Side-chain changes in an antibody Fv against ribosomal protein eS6

The target is small ribosomal subunit protein eS6 from Euryarchaeota: MTKIKLVISDKNTGRAYQIDTENVFLGLEIGKEFDGSKIGLKGYKLRVTGGSNKDGTPMRADLPGGDKKKVLFRKNGVGYKQKRKGERKRKMVCGRRVTGDTVQLNTVISQYGNIDIEEAVGKLKTE

The starting Fv, with each chain numbered sequentially, is: VH: QITLKESGPTLVKPTQTLTLTCTFSGFSMDDADTIISWIRQPPGKALEWLALIPAFDGTLNNPSLKSRLTVTKDTSKNQVVLTMTNMDPVDTATYYCARLGRGYALAYWGQGTLVTVSS VL: DIQMTQSPSSLSTSVGDRVTITCRASQGIHNKLAWYQQKPGKAPKLLIYEASSLQSGVASRFSGSGSGTDFTFTISSLQPEDVATYFCQQTYGESWTFGQGTKLEIK

Predicted structure:
């Protein structure tokens, strides 16, 4: 499998953790929950919130599929910050679905396991 | 040893639904890195990727066939099922299931099953 | 969809010759390319993954190179058992595609 950076945000502490792992998340979409136990986070469930591909192109929840598209921005949005009031620009984004080109997957903890998340992530890094 | 085997009907009439089962051993559908894919090859023609299903609850389907394809899994039986609706003679092919390896390459293949769509 | 174009479509050479097959992608796919060998009546066999990495158990005479849009598959010294059809495949996008194949024969 291709490597992916899994980012895990803990909304209760405001902290985030990062695991380098294989991209086994093909076909998951933004908003989907998955069982963290399969990746060594026993009892945890994670919800996909976003990600980016190898080119740095961000995933966008309102776009179907996983392919890159140029999207006209009329306002600030994911992957675009206006430099002047009223500016419009086509920017590359990718769809909400994880593909083999995805290199970062952003998640939030939706269900906590028995072991503290910092400890659980630490065990994965030492193995 | 990793093995995969396709099973199901070898003859299907036009408009019928094809159901194929991939049964595998040497690994579990519960393993986090398990991804099963379906591929077909019409006689004498190029391979065509159909779909994949990982251990997690996601799927990727060939968009040209998306409305006709469903892929499901039965983790306890180590089985993956392909369902393809509204079969047509152009769908005559050898159907393979395979397990992905490094680089999402199709590292382990079943022997394939020929499905003929004919009146 | 990302189109994969193989060249040549067929090839006839002698045992011991160097064989080169190319595959071109219609857009950049980084190194997300695999090469397969298929003999008549059999399932494909994976030879190369990630453009240049040799699959376990595959003979060292097979190699691959390239990135982006242009990829090359090489057999350094053709053997009689290498008579087969060879396919490239991209795994970059949401829809994975294969080349049309190159039929390799010995004269």
């Amino acid at each position: 499998m291709t490597k992916i950076k899994l980012v895990i945000s803990d909304k209760n502490t405001g902290r985030a953790y990062q695991i380098d792992t294989e991209n086994v998340f093909l076909g998951l979409e933004i908003g989907k929950e998955f069982d963290g136990s399969k990746i060594g986070l026993k009892g945890y469930k994670l919800r996909v919130t976003g990600g980016s591909n190898k080119d740095g192109t961000p995933m966008r929840a309102d776009l179907p599929g996983g392919d890159k598209k140029k999207v006209l921005f009329r306002k600030n949005g994911v992957g675009y910050k206006q430099k002047r009031k009223g500016e419009r620009k086509r920017k590359m984004v990718c769809g909400r679905r994880v593909t083999g080109d995805t290199v970062q997957l952003n998640t939030v903890i939706s269900q906590y396991g028995n072991i503290d998340i910092e400890e659980a992530v630490g065990k994965l890094k030492t193995e | 040893q990793i093995t995969l085997k396709e099973s199901g009907p070898t003859l299907v009439k036009p408009t019928q639904t094809l159901t194929l089962t991939c049964t595998f051993s040497g690994f579990s559908m519960d393993d986090a890195d398990t991804i099963i894919s379906w591929i077909r090859q019409p006689p004498g023609k190029a391979l065509e990727w159909l779909a994949l299903i990982p251990a997690f609850d996601g799927t990727l389907n060939n968009p040209s066939l998306k409305s006709r394809l469903t892929v499901t899994k039965d983790t306890s039986k180590n089985q993956v099922v392909l369902t393809m609706t509204n079969m047509d003679p152009v769908d005559t092919a050898t159907y393979y299931c395979a397990r992905l390896g490094r680089g999402y390459a199709l590292a382990y293949w079943g022997q394939g099953t020929l499905v003929t769509v004919s009146s | 969809d990302i189109q994969m174009t193989q060249s040549p479509s067929s090839l006839s050479t002698s045992v011991g010759d160097r064989v080169t097959i190319t595959c071109r992608a219609s857009q950049g796919i980084h190194n997300k390319l695999a090469w397969y060998q298929q003999k008549p009546g059999k399932a494909p066999k994976l030879l190369i993954y990630e453009a240049s990495s040799l699959q376990s158990g595959v003979a060292s005479r097979f190699s691959g190179s390239g990135s982006g849009t242009d990829f090359t598959f090489t057999i350094s010294s053709l053997q009689p058992e290498d008579v087969a059809t060879y396919f490239c495949q991209q795994t970059y996008g949401e829809s994975w595609t294969f080349g049309q194949g190159t039929k390799l024969e010995i004269k």

Every structure and binding effect described here is predicted by computation, not measured.

1. Q: Light-chain His30, in CDR-L1, rests against target Lys54. Is the mutant with lysine in place of His30 predicted to bind more tightly than the starting design?
A: No, just as tightly. The lysine keeps that contact and adds a salt bridge to target Asp101. Placing a positive charge beside target Lys54 may cancel the benefit. The starting design remains the current lead.

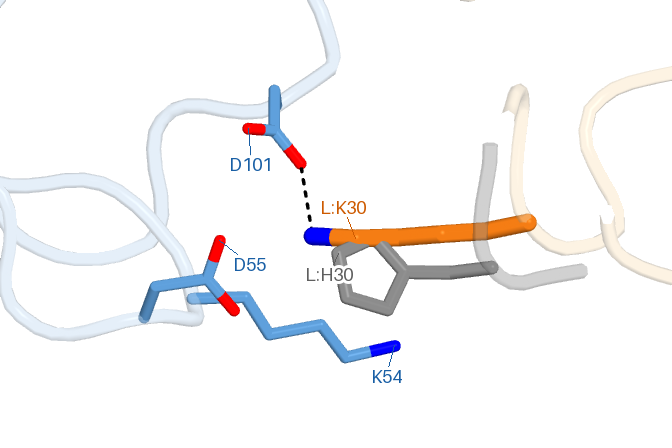
Lysine (orange) in place of light-chain His30 (gray), with target Lys54, Asp55 and Asp101 (blue). Throughout, dashed lines are the polar contacts of just the one model drawn; the description keeps to bonds found in a majority of the models.

2. Q: Heavy-chain Leu60, in CDR-H2, lies against target Gly27 and Arg97. Does aspartate in place of Leu60 improve predicted binding?
A: No, it makes it far worse. The mutant cannot be placed reliably on the target, so its contacts are unknown. Although aspartate might seem a natural partner for arginine, this spot probably needs a nonpolar side chain.

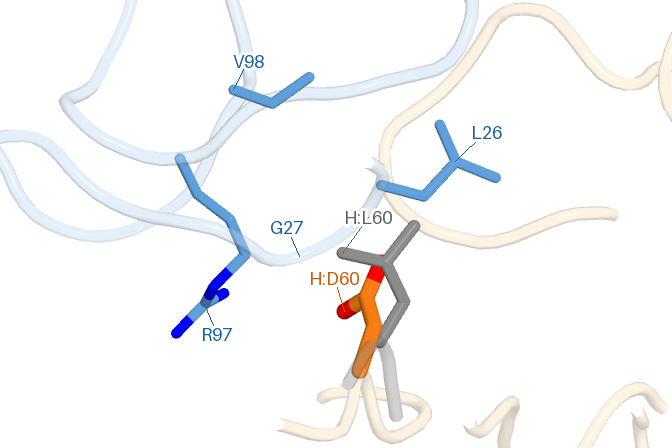
Aspartate in place of heavy-chain Leu60, overlaid on the earlier design's pose, with target Leu26, Gly27, Arg97 and Val98.

3. Q: Heavy-chain Pro54, in CDR-H2, grazes target Val24 and Leu26. Should aspartate in place of Pro54 count as a predicted gain in binding?
A: No, it is a large loss, and no dependable binding arrangement emerges. A carboxylate beside these hydrophobic residues would probably shed water without finding a partner to compensate.

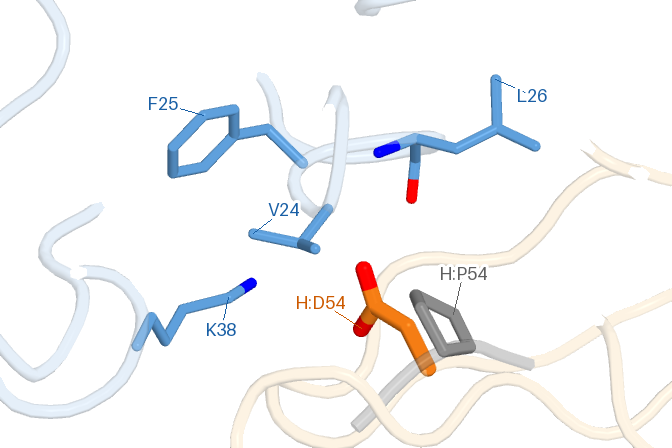
Aspartate in place of heavy-chain Pro54, with target Val24, Phe25, Leu26 and Lys38.

4. Q: Light-chain Thr91, in CDR-L3, makes no consistent contact with the target. Is the mutant with valine in place of Thr91 expected to bind more tightly than the current lead?
A: Yes, more tightly, and it becomes the current lead. Valine has no regular target contact either, although heavy-chain Pro54 now settles against target Leu26. Direct contacts do not explain the gain; exchanging a hydroxyl for a methyl may help the binding loops fit together.

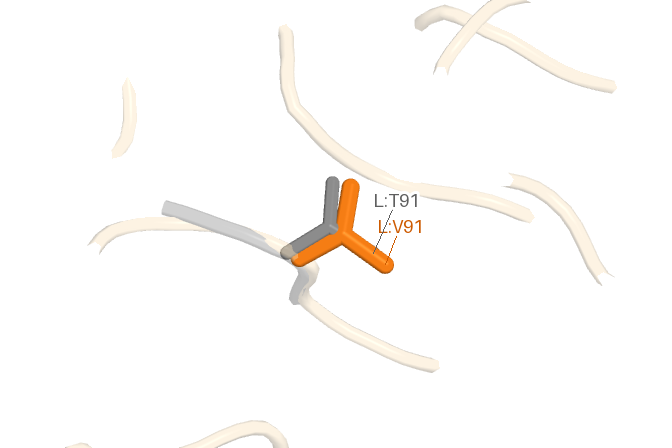
Valine in place of light-chain Thr91, with no target residue near enough to draw.

5. Q: Heavy-chain Gly58, in CDR-H2, only brushes target Leu26, Gly27 and Leu28. Does asparagine in place of Gly58 improve modelled binding?
A: No, it makes it worse. Asparagine hydrogen-bonds to the backbone of target Gly27 and lies against that residue and Leu28. However, target Lys38 loses its salt bridge to heavy-chain Asp30 and now sits near the positive heavy-chain Lys73. Making room for a side chain may shift the fit.

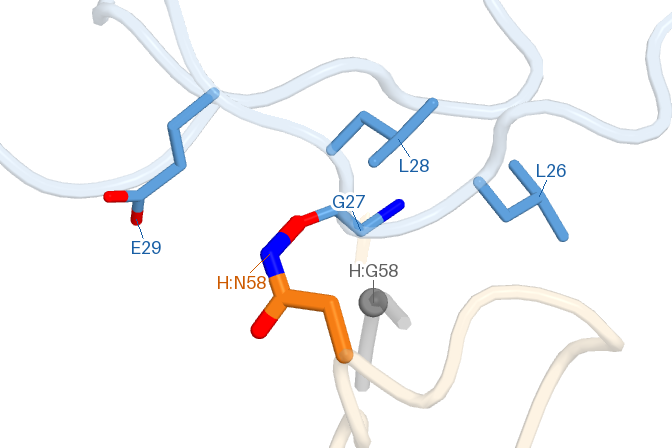
Asparagine in place of heavy-chain Gly58, with target Leu26, Gly27, Leu28 and Glu29.

6. Q: In the current lead, heavy-chain Pro54 rests on target Leu26. Should leucine in place of Pro54 be considered a computed gain in binding?
A: No, it is a severe loss, leaving the complex too uncertain to read. Leucine matches its neighbor's hydrophobic character, so the likelier trouble is its bulk or an altered loop shape.

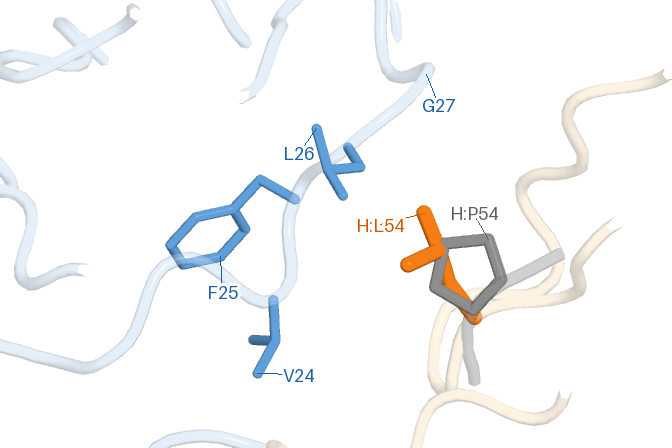
Leucine in place of heavy-chain Pro54, with target Val24, Phe25, Leu26 and Gly27.

7. Q: Heavy-chain Gly101, in CDR-H3, has only slight contact with target Met1. With asparagine in place of Gly101, is the mutant predicted to bind more tightly than the current lead?
A: No, about as tightly. Asparagine also just skims target Met1, so the added amide appears to be tolerated without finding a useful partner. Glycine stays.

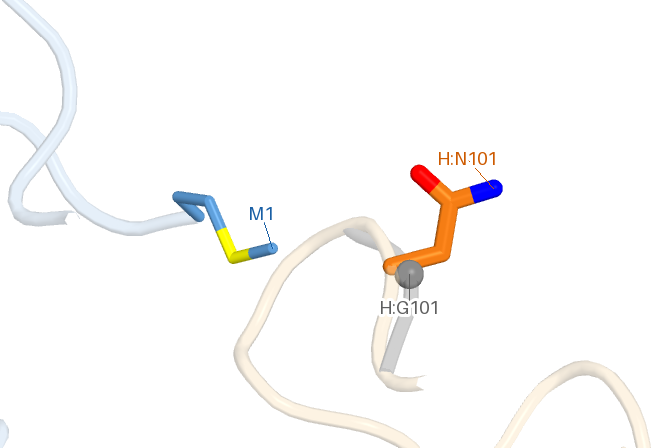
Asparagine in place of heavy-chain Gly101, with target Met1.

8. Q: Light-chain Glu94, in CDR-L3, touches target Gly65 and Arg97, forms a salt bridge with the latter and hydrogen-bonds to the backbone of target Gly66. It also lies near the negative target Asp67. Does arginine in place of Glu94 improve predicted binding?
A: No, it makes it much worse, and the mutant has no well-defined position on the target. Reversing the charge presumably turns attraction to target Arg97 into repulsion, outweighing any relief near target Asp67.

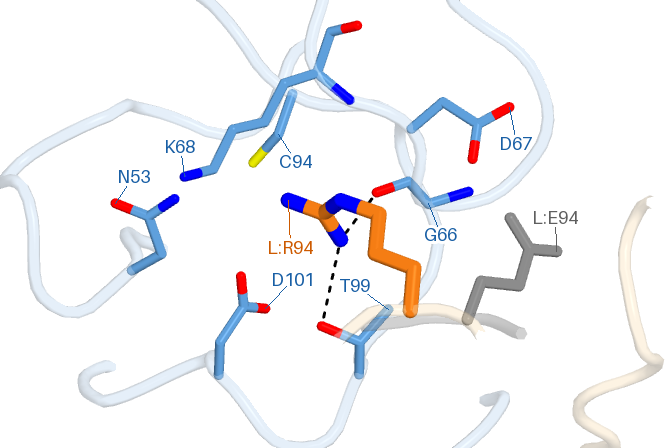
Arginine in place of light-chain Glu94, with target residues including Gly66, Asp67, Lys68, Thr99 and Asp101.

9. Q: Heavy-chain Thr59, in CDR-H2, lightly touches target Leu26, Gly27 and Arg97. Should glutamine in place of Thr59 count as a modelled gain in binding?
A: No, it is a loss. Glutamine finds no lasting target contact. Elsewhere, the backbone of heavy-chain Ala55 gains a hydrogen bond to target Lys38, and heavy-chain Phe56 reaches target Leu28. But target Lys38 again loses its salt bridge to heavy-chain Asp30 and nears heavy-chain Lys73. Heavy-chain Pro54 also loses its packing with target Leu26, as does light-chain Glu94 with target Arg97. The harm is probably indirect, arising from this rearrangement.

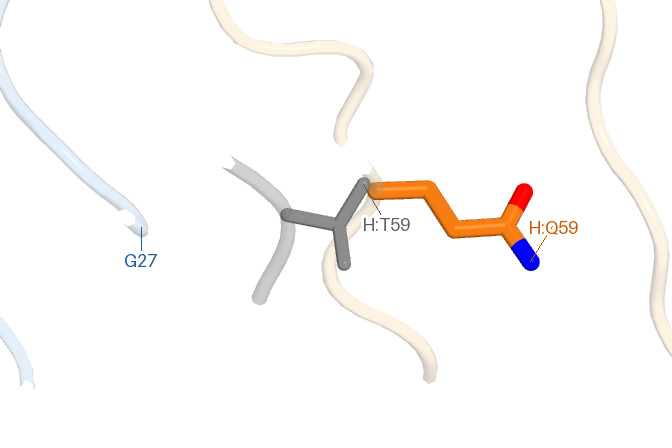
Glutamine in place of heavy-chain Thr59, with target Gly27.

10. Q: Heavy-chain Asp57, in CDR-H2, scarcely reaches target Leu28. Is the mutant with tryptophan in place of Asp57 expected to bind more tightly than the current lead?
A: No, far less tightly. There is no trustworthy model of the complex to show why. The large ring may crowd the interface, or the aspartate may help shape the turn that presents heavy-chain Phe56 to the target.

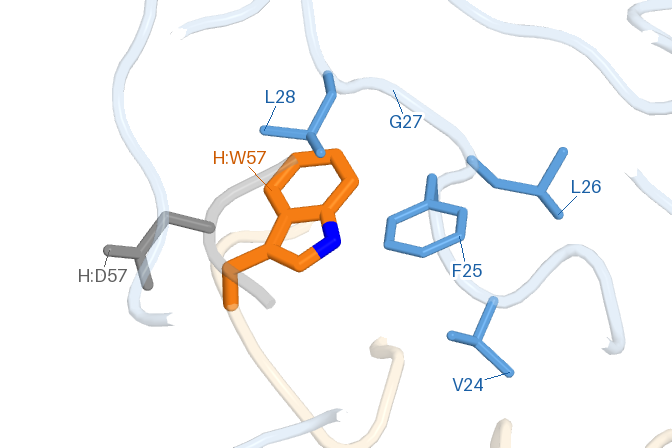
Tryptophan in place of heavy-chain Asp57, with target Val24 through Leu28.

11. Q: Light-chain Tyr92, in CDR-L3, leans on target Asp101 and hydrogen-bonds to it. Does leucine in place of Tyr92 improve computed binding?
A: Yes, and the change joins light-chain Val91 in the current lead. Leucine still lies against target Asp101, without the hydrogen bond. That bond may be worth little in competition with water, and a smaller side chain may fit more easily, though the contacts alone do not explain the gain.

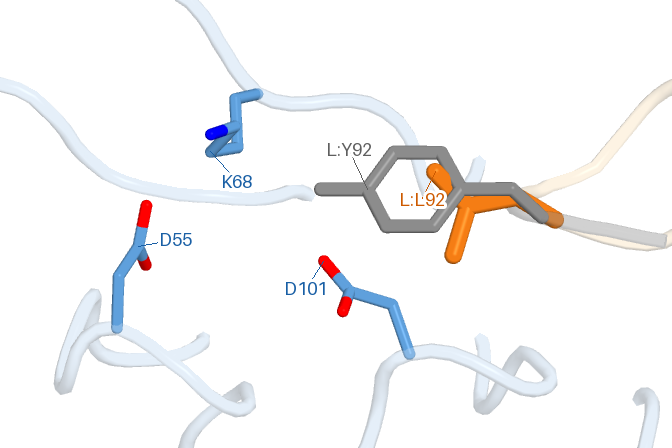
Leucine in place of light-chain Tyr92, with target Asp55, Lys68 and Asp101.

12. Q: Heavy-chain Gly58 still has only glancing contact with target Leu26, Gly27 and Leu28. Should tyrosine in place of Gly58 be considered a predicted gain in binding?
A: No, it is a loss. Tyrosine presses against all three and hydrogen-bonds to the target backbone at Phe25 and Leu26, while the backbones of heavy-chain Met29 and Ala55 hydrogen-bond to target Lys38. Yet heavy-chain Asp30 loses its salt bridge, heavy-chain Pro54 and Leu60 ease off target Leu26, and heavy-chain Asp33 approaches the like-charged target Glu22. As with asparagine here, new contacts seem to come at the expense of the existing fit.

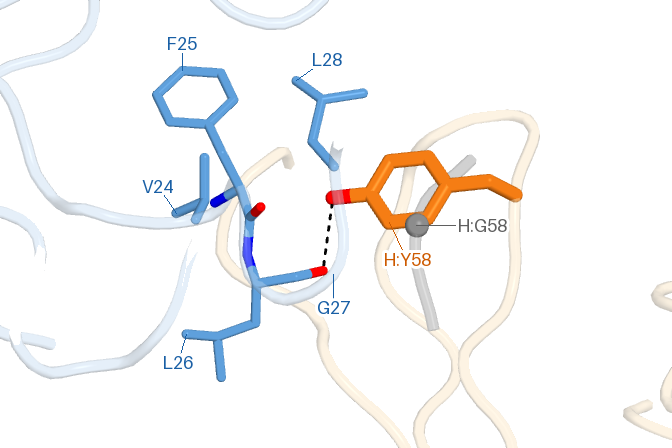
Tyrosine in place of heavy-chain Gly58, with target Val24 through Leu28.

13. Q: Heavy-chain Pro54 sits against target Leu26. Is the mutant with threonine in place of Pro54 predicted to bind more tightly than the current lead?
A: Yes, more tightly, and the change is carried forward. Threonine keeps the contact with target Leu26, while heavy-chain Leu60 gives up its own. No added contact explains the gain. Being uncharged and smaller than leucine, threonine may suit a cramped site while freeing the backbone from proline's constraint.

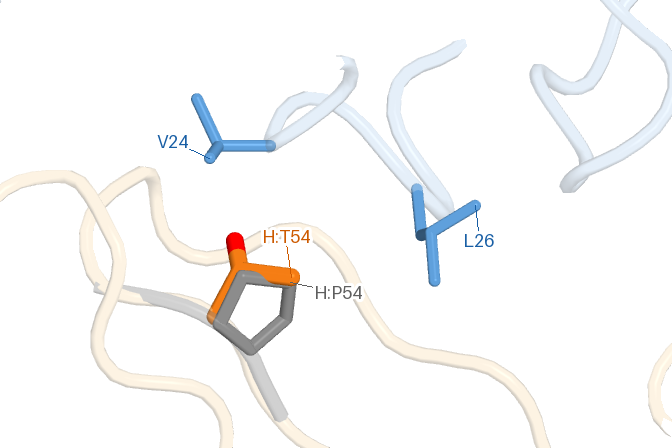
Threonine in place of heavy-chain Pro54, with target Val24 and Leu26.

14. Q: Heavy-chain Gly101 remains at the edge of target Met1. Does arginine in place of Gly101 improve modelled binding?
A: No, it is roughly neutral, so glycine is kept. Arginine only grazes target Met1, and heavy-chain Asp33 comes near the negative target Glu22. As with asparagine, the side chain probably has room but little to engage.

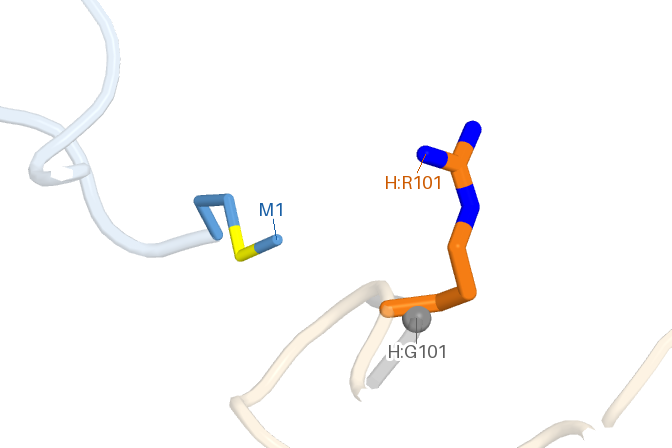
Arginine in place of heavy-chain Gly101, with target Met1.

15. Q: Heavy-chain Leu60 contacts target Gly27 and Arg97. Should methionine in place of Leu60 count as a predicted gain in binding?
A: No, the effect is about neutral, and leucine stays. Methionine lies against target Leu26 instead, apparently trading one packing arrangement for a comparable one. Together with the aspartate result, this suggests that nonpolar character matters more here than exact shape.

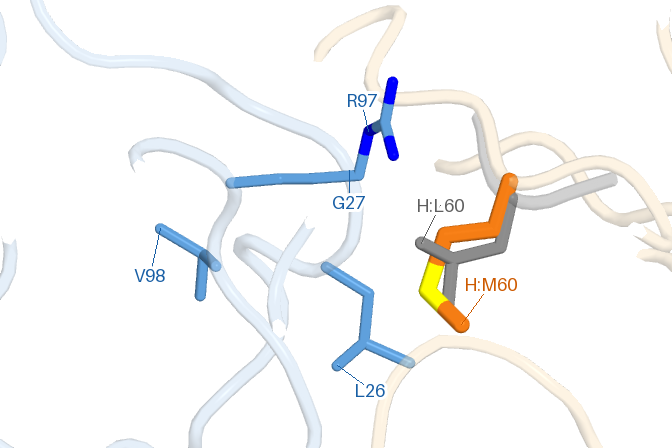
Methionine in place of heavy-chain Leu60, with target Leu26, Gly27, Arg97 and Val98.

The best design combines valine in place of light-chain Thr91, leucine in place of light-chain Tyr92 and threonine in place of heavy-chain Pro54. It is predicted to bind far better than the starting design, and its interface is modelled with confidence.

Its sequence is: VH: QITLKESGPTLVKPTQTLTLTCTFSGFSMDDADTIISWIRQPPGKALEWLALITAFDGTLNNPSLKSRLTVTKDTSKNQVVLTMTNMDPVDTATYYCARLGRGYALAYWGQGTLVTVSS VL: DIQMTQSPSSLSTSVGDRVTITCRASQGIHNKLAWYQQKPGKAPKLLIYEASSLQSGVASRFSGSGSGTDFTFTISSLQPEDVATYFCQQVLGESWTFGQGTKLEIK

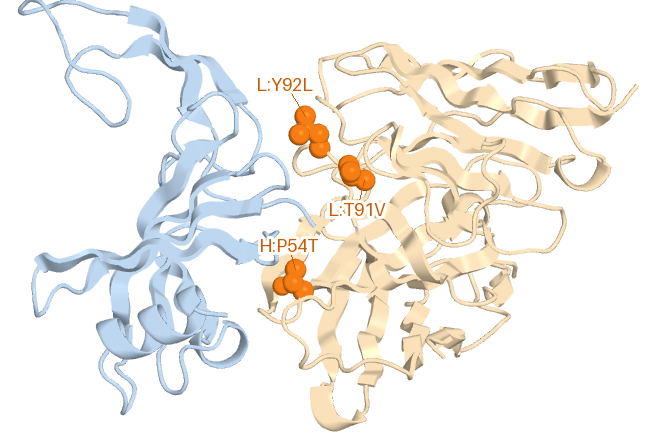
The whole final complex, with the target pale blue, the binder pale orange and the changed side chains as orange spheres.

The predictions favor a binder that covers this target's hydrophobic surface with aromatic and aliphatic side chains. Heavy-chain Phe56 meets target Val24, Phe25, Phe34, Lys38 and Ile39. Heavy-chain Leu52, Thr54 and Tyr104 join light-chain Trp96 around target Leu26, and the tyrosine also hydrogen-bonds to target Thr2 and Asn23. Among these binder positions only heavy-chain 54 is tested, and compact, uncharged threonine does best there. Leucine or methionine suits heavy-chain 60, while valine and leucine are favored at light-chain 91 and 92.

The predictions also favor acidic partners for two positive residues: light-chain Glu94 for target Arg97 and, on indirect evidence, heavy-chain Asp30 for target Lys38. Light-chain 30 and heavy-chain 101 tolerate the changes tried without benefiting. The changes to avoid are a charge reversal at light-chain 94, aspartate at heavy-chain 54 or 60, leucine at heavy-chain 54, and larger side chains at heavy-chain 57 through 59, where even extra contacts can come with weaker predicted binding.